Editing a minibinder against a TIGR01244 family sulfur transferase

The target is a TIGR01244 family sulfur transferase from Sphingomonadaceae.

Target sequence: MHRQLDEKTLVNGQISPGDVPALKQLGVTLIVNNRPDGEDVGQPCGDEIEAAAKAAGIEYRHVPIARGMGPSDVEAMREAIHSTGDGKLFAFCRSGNRSALAWAVAKSEDGMSRDELNRLAGEAGFDLGPVAHLLRD

Starting binder sequence: SNPWIKNYTEEEVLREIARFNRLLRRLYRIYRDSGFRDEEAFVRIGNTIDSIEVLSDILEEVRRAAQ

None of these binders has been made or assayed, so every structure and outcome is a prediction.

1. P3→F, in the binder's first helix, underperforms the starting design in silico by a wide margin. Proline rests against target P71, while phenylalanine also reaches target M69, G70 and L134. But binder W4 loses touch with target G70 and P71, and binder N2 gives up its hydrogen bond to the target M69 backbone. Despite some new contacts, the ring seems to crowd its neighbours. The start remains the working design.

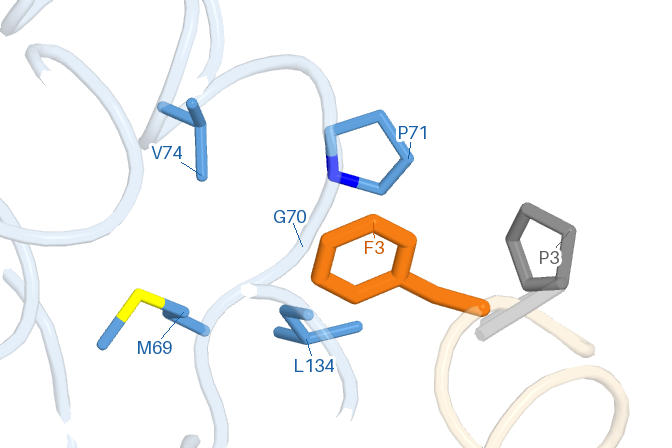
P3→F near target M69, G70, P71 and L134, with the old side chain gray, the new one orange and target residues blue. These views use one predicted model apiece and draw its polar contacts as dashes; the text goes by what most predictions agree on, which may be fewer bonds.

2. With W4→M, in the same helix, the design heavily underperforms the working design. Tryptophan covers a largely nonpolar patch formed by target M69, G70, P71, V74, V105 and L134. The methionine design cannot be placed reliably on the target, which suggests that the broad indole ring is an anchor.

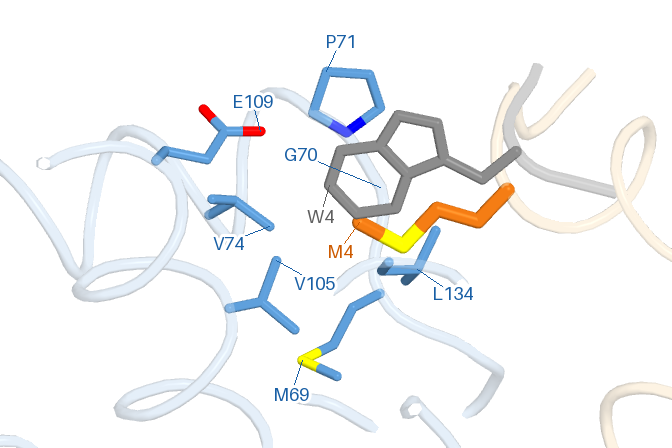
W4→M with target M69, P71, V74, V105 and L134.

3. E40→S, in the third helix, underperforms badly in silico. Glutamate forms a salt bridge with target R3, whereas the short, neutral serine finds no lasting partner. Binder E53 and V54 gain contact with target R67, apparently too little to replace the charge pair.

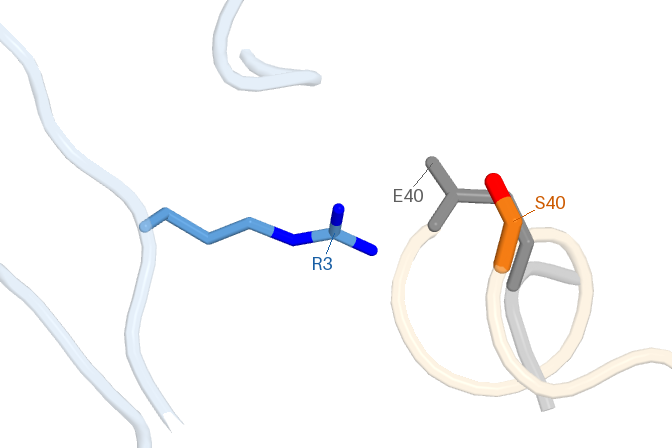
E40→S beside target R3.

4. The second-helix edit F20→N underperforms by a large margin. Phenylalanine lies across D127, G129 and P130 in a target loop, and asparagine keeps none of this. Exposed glycine and proline offer a good surface for a flat ring, and probably little for a small amide. Binder E16 also ends up near target D127, putting like charges together.

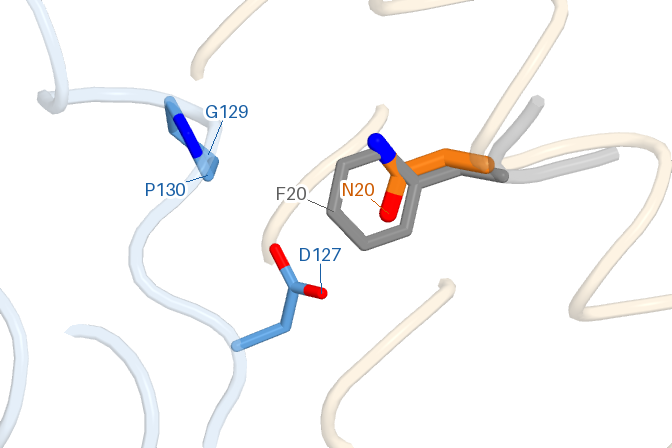
F20→N with target D127, G129 and P130.

5. N47→Q, midway along the third helix, underperforms in silico. Asparagine hydrogen-bonds to target S95 and, through its backbone, to target N97. Glutamine touches both, along with target F126, but makes neither bond, and binder D50 trades its polar links to target N97 and R98 for R94 and S95. The extra methylene may unsettle this closely fitted polar region.

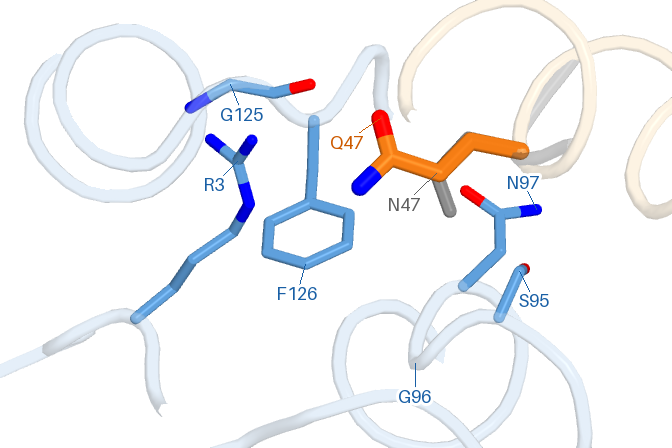
N47→Q among target S95, N97 and F126.

6. The design with E39→R, in the third helix, performs on a par with the working design. Neither side chain holds a contact with the target, which probably explains why even a charge reversal is tolerated. The edit is not kept.

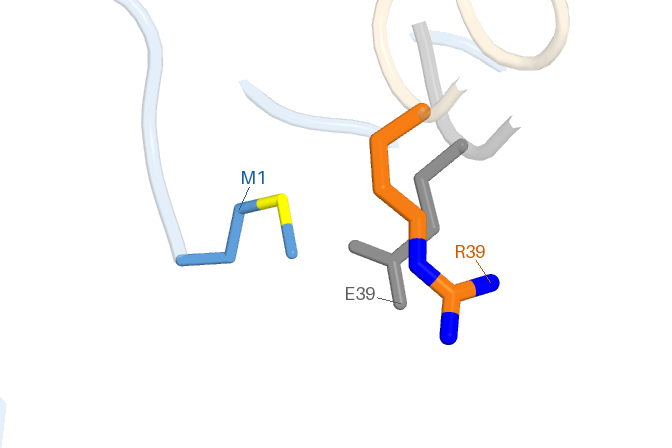
E39→R with target M1.

7. E53→K, further along that helix, sharply underperforms in silico. The salt bridge to target R94 is replaced by a positive charge close to the same arginine, and binder D50 switches its polar links toward target R94 and S95. Turning attraction into repulsion is the likely cost.

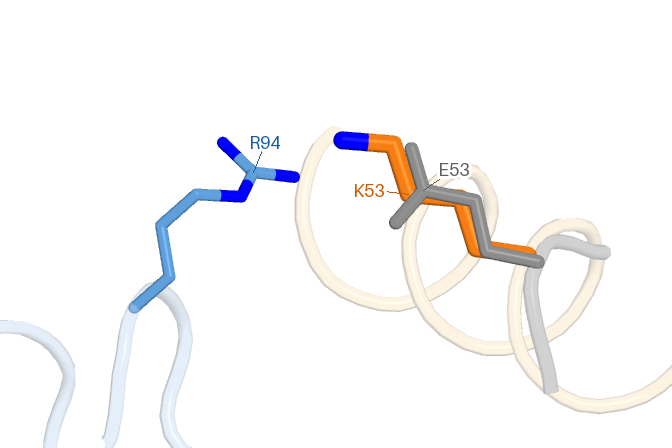
E53→K beside target R94.

8. With E40→M, the design greatly underperforms the working design. Methionine lies against target R3 but cannot pair with its charge, and a new contact between binder R44 and target G125 does not rescue it. Taken with the serine result, this suggests that position 40 needs a negative charge as well as reach.

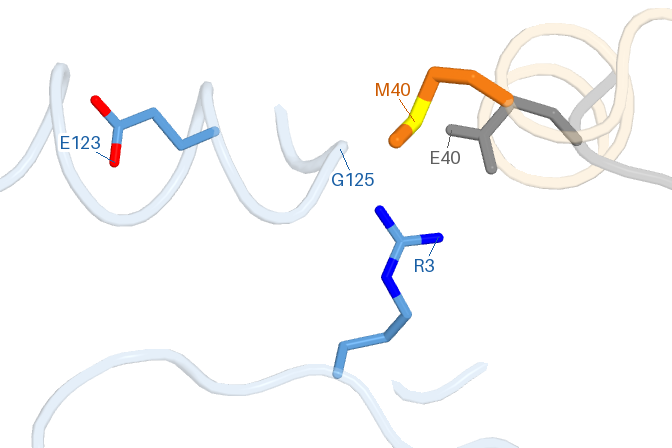
E40→M with target R3, E123 and G125.

9. W4→L underperforms severely in silico. As with methionine, no trustworthy bound arrangement emerges, so there are no new contacts to read. Both replacements are hydrophobic, so the patch around target V74, V105 and L134 seems to call for tryptophan's size and shape too.

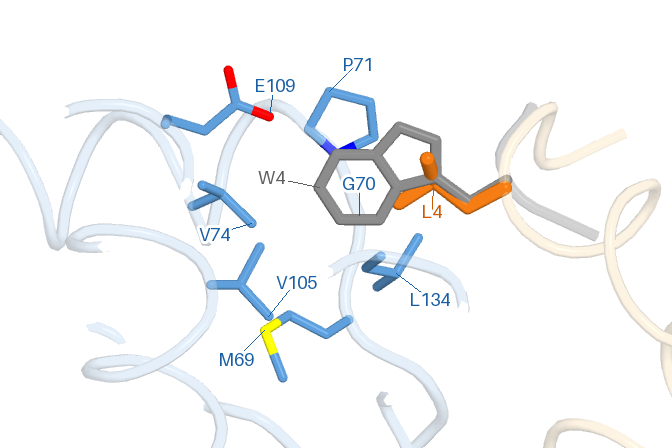
W4→L with target M69, P71, V74, V105 and L134.

10. Y8→F, in the loop after the binder's first helix, underperforms the working design. The ring still sits against target H133, but without the hydroxyl there is no hydrogen bond to the backbone of target P130. No other contact changes, which points to that bond as the reason.

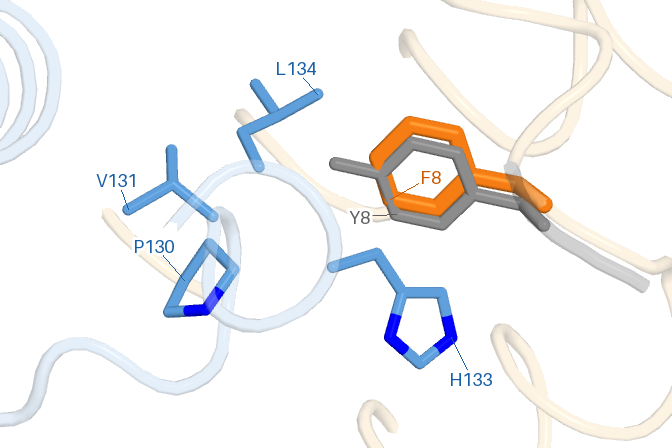
Y8→F near target P130 and H133.

11. V54→F, in the third helix, outperforms the working design in silico. Valine meets only target R98, whereas phenylalanine also reaches target G68, M69, L101, P130 and V131. The ring appears to fill a mostly hydrophobic hollow that valine leaves open, outweighing binder F20's lost contact with target G129. The edit joins the working design.

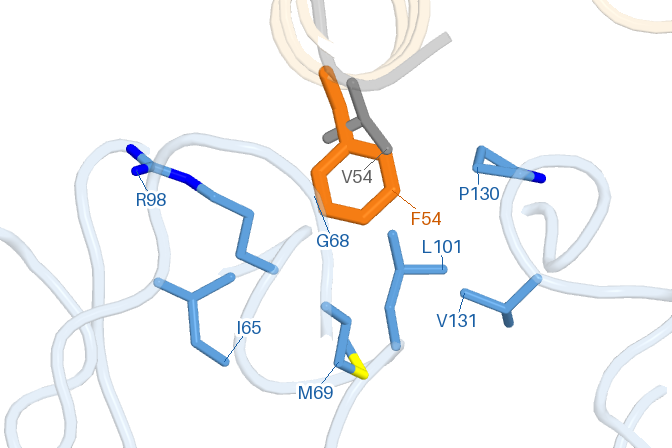
V54→F among target G68, M69, R98, L101, P130 and V131.

12. Y8→M underperforms this new working design by a wide margin. Methionine keeps contact with target H133 but lacks both the ring and the bond to target P130. Binder N2, P3 and W4 also lose contacts with target M69, P71 and G70, respectively. Since phenylalanine spares those contacts, the ring may help seat the whole N-terminal segment.

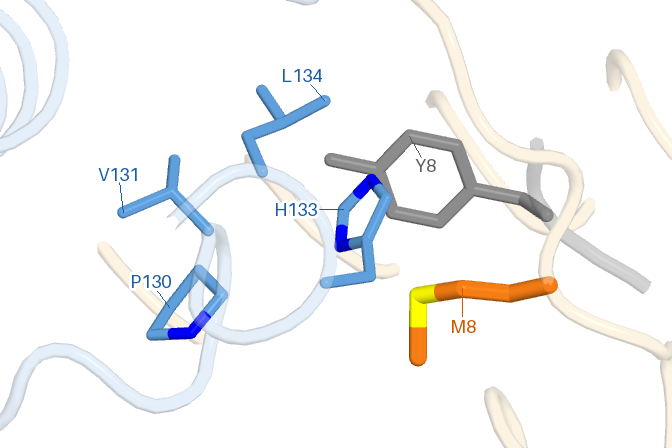
Y8→M near target P130 and H133.

13. With V43→F, in the third helix, the design outperforms the working design in silico. Valine touches target R3 alone, and phenylalanine extends to target G125 and F126. Nearby, binder D50 takes over the hydrogen bond to target S95 from binder N47 and pairs with target R94, giving up its bond to N97 and its packing against R98. The added nonpolar coverage is the likely gain, and F43 is carried forward with F54.

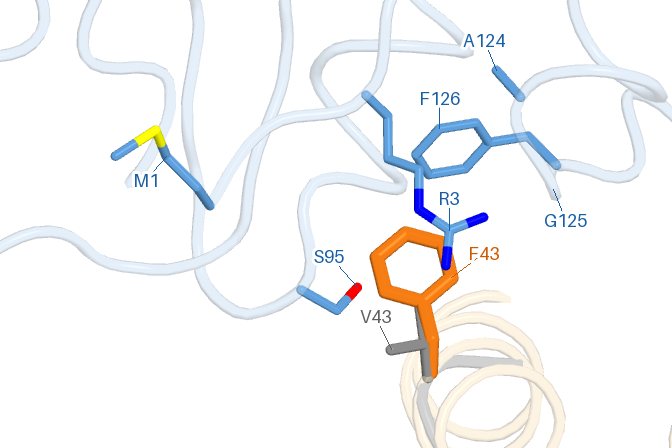
V43→F with target R3, G125 and F126.

14. E60→W, late in the third helix, leaves performance about level. In the working design this glutamate only grazes target R67, and tryptophan does no more. A large ring presumably adds little without a surface to settle on, and E60 stays.

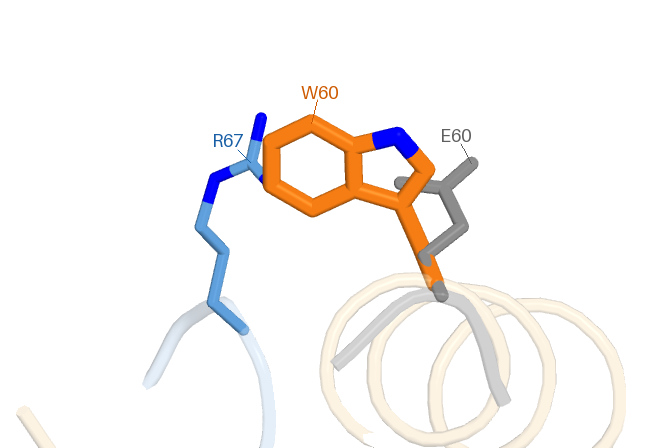
E60→W beside target R67.

15. The second-helix edit L23→I roughly matches the working design in silico. Either isomer merely brushes target D127, so the branching seems unimportant here. Binder F43 loses contact with target G125 at no evident cost. Leucine is retained.

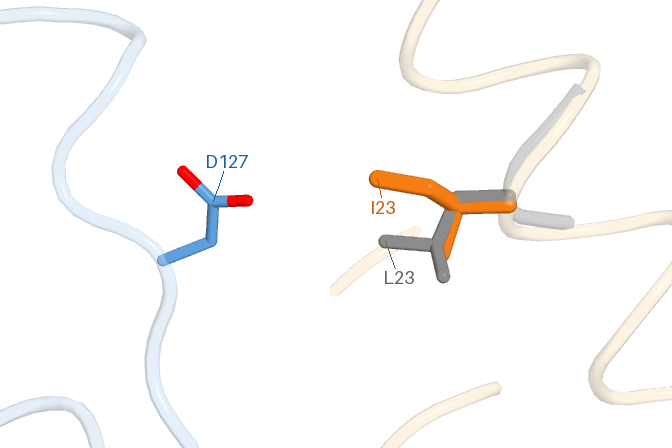
L23→I beside target D127.

16. I58→L, in the third helix, neither outperforms nor underperforms the working design. Isoleucine makes glancing contact with target G68, leucine has no persistent partner, and binder F43 again slips off target G125. The position looks peripheral, and the edit is dropped.

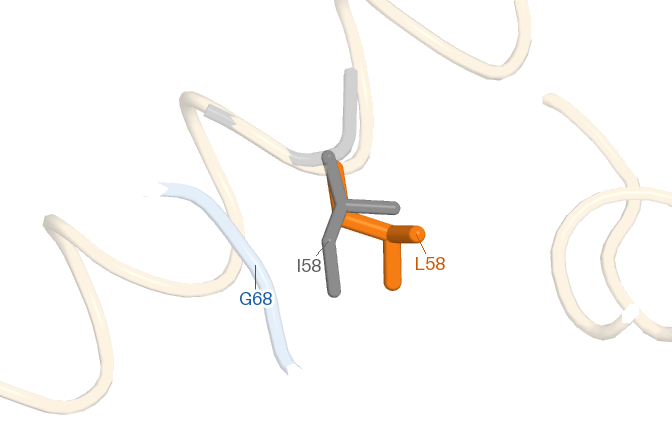
I58→L near target G68.

17. With D50→A, in the middle of the third helix, the design performs about the same in silico. Alanine stays against target N97 but gives up the salt bridge to target R94 and the hydrogen bond to target S95, while binder N47 loses its hold on target N97. A salt bridge gained between binder D57 and target R67 may compensate, though the contacts do not fully explain the result. D50 remains.

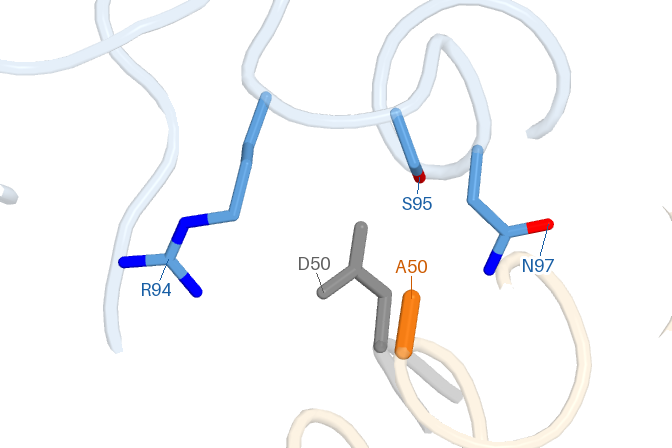
D50→A with target R94, S95 and N97.

18. E16→Q, in the second helix, comes out even with the working design. Glutamate skims target G129 and P130, and glutamine settles more closely on G129. Neither that contact nor the removed charge appears to count for much, and the edit is not adopted.

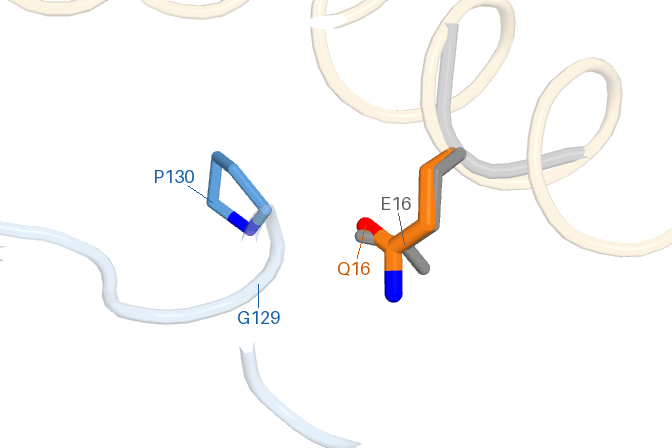
E16→Q near target G129 and P130.

19. The third-helix edit R44→L makes no appreciable difference in silico. Leucine sits against target G125, which arginine scarcely reaches, and binder N47 regains its hydrogen bond to target S95. These gains may be too small to register, and R44 stays.

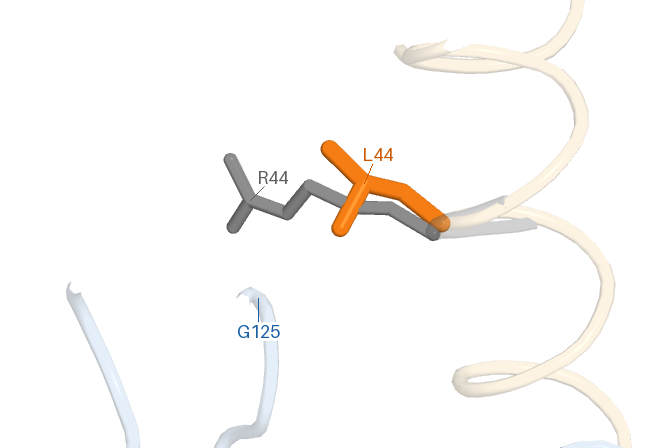
R44→L beside target G125.

The best design overall carries V54→F and V43→F, and it far outperforms the start in silico, with a confidently predicted interface.

Final binder sequence: SNPWIKNYTEEEVLREIARFNRLLRRLYRIYRDSGFRDEEAFFRIGNTIDSIEFLSDILEEVRRAAQ

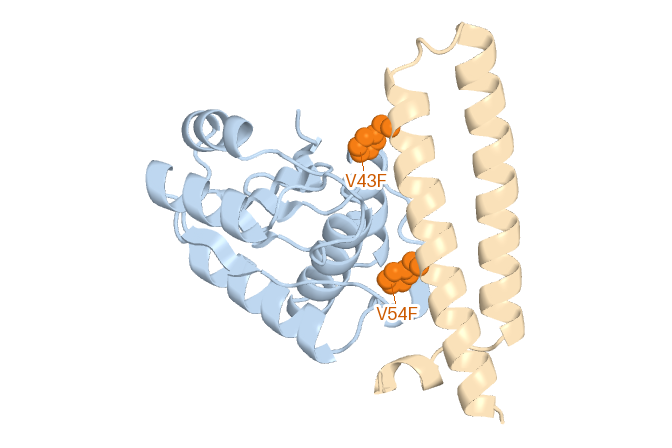
The whole final complex, with the target pale blue, the binder pale orange and the changed side chains, F43 and F54, as orange spheres.

Against this target, the predictions favor aromatic side chains where there is a surface to receive them. Binder W4 covers the patch around target P71, V74, V105 and L134, and F20 lies over target D127 and P130. Binder F43 spans target R3, G125 and F126, while F54 sits among target M69, L101, P130 and V131. At position 8 the preference is for tyrosine, with its ring on target H133 and its hydroxyl bonded to the target P130 backbone. Among the polar positions, the predictions favor glutamates at 40 and 53, facing target R3 and R94, and asparagine over glutamine at 47.

Predicted binding suffers when the rings at 4, 8 or 20 give way to smaller side chains, when E40 is neutralized or E53 reversed, and when P3 becomes a bulky phenylalanine. Binder positions 16, 23, 39, 44, 50, 58 and 60 tolerate the edits tried but gain nothing from them. Added bulk pays off in these models where a small residue already faces the target and has nonpolar surface just beyond its reach.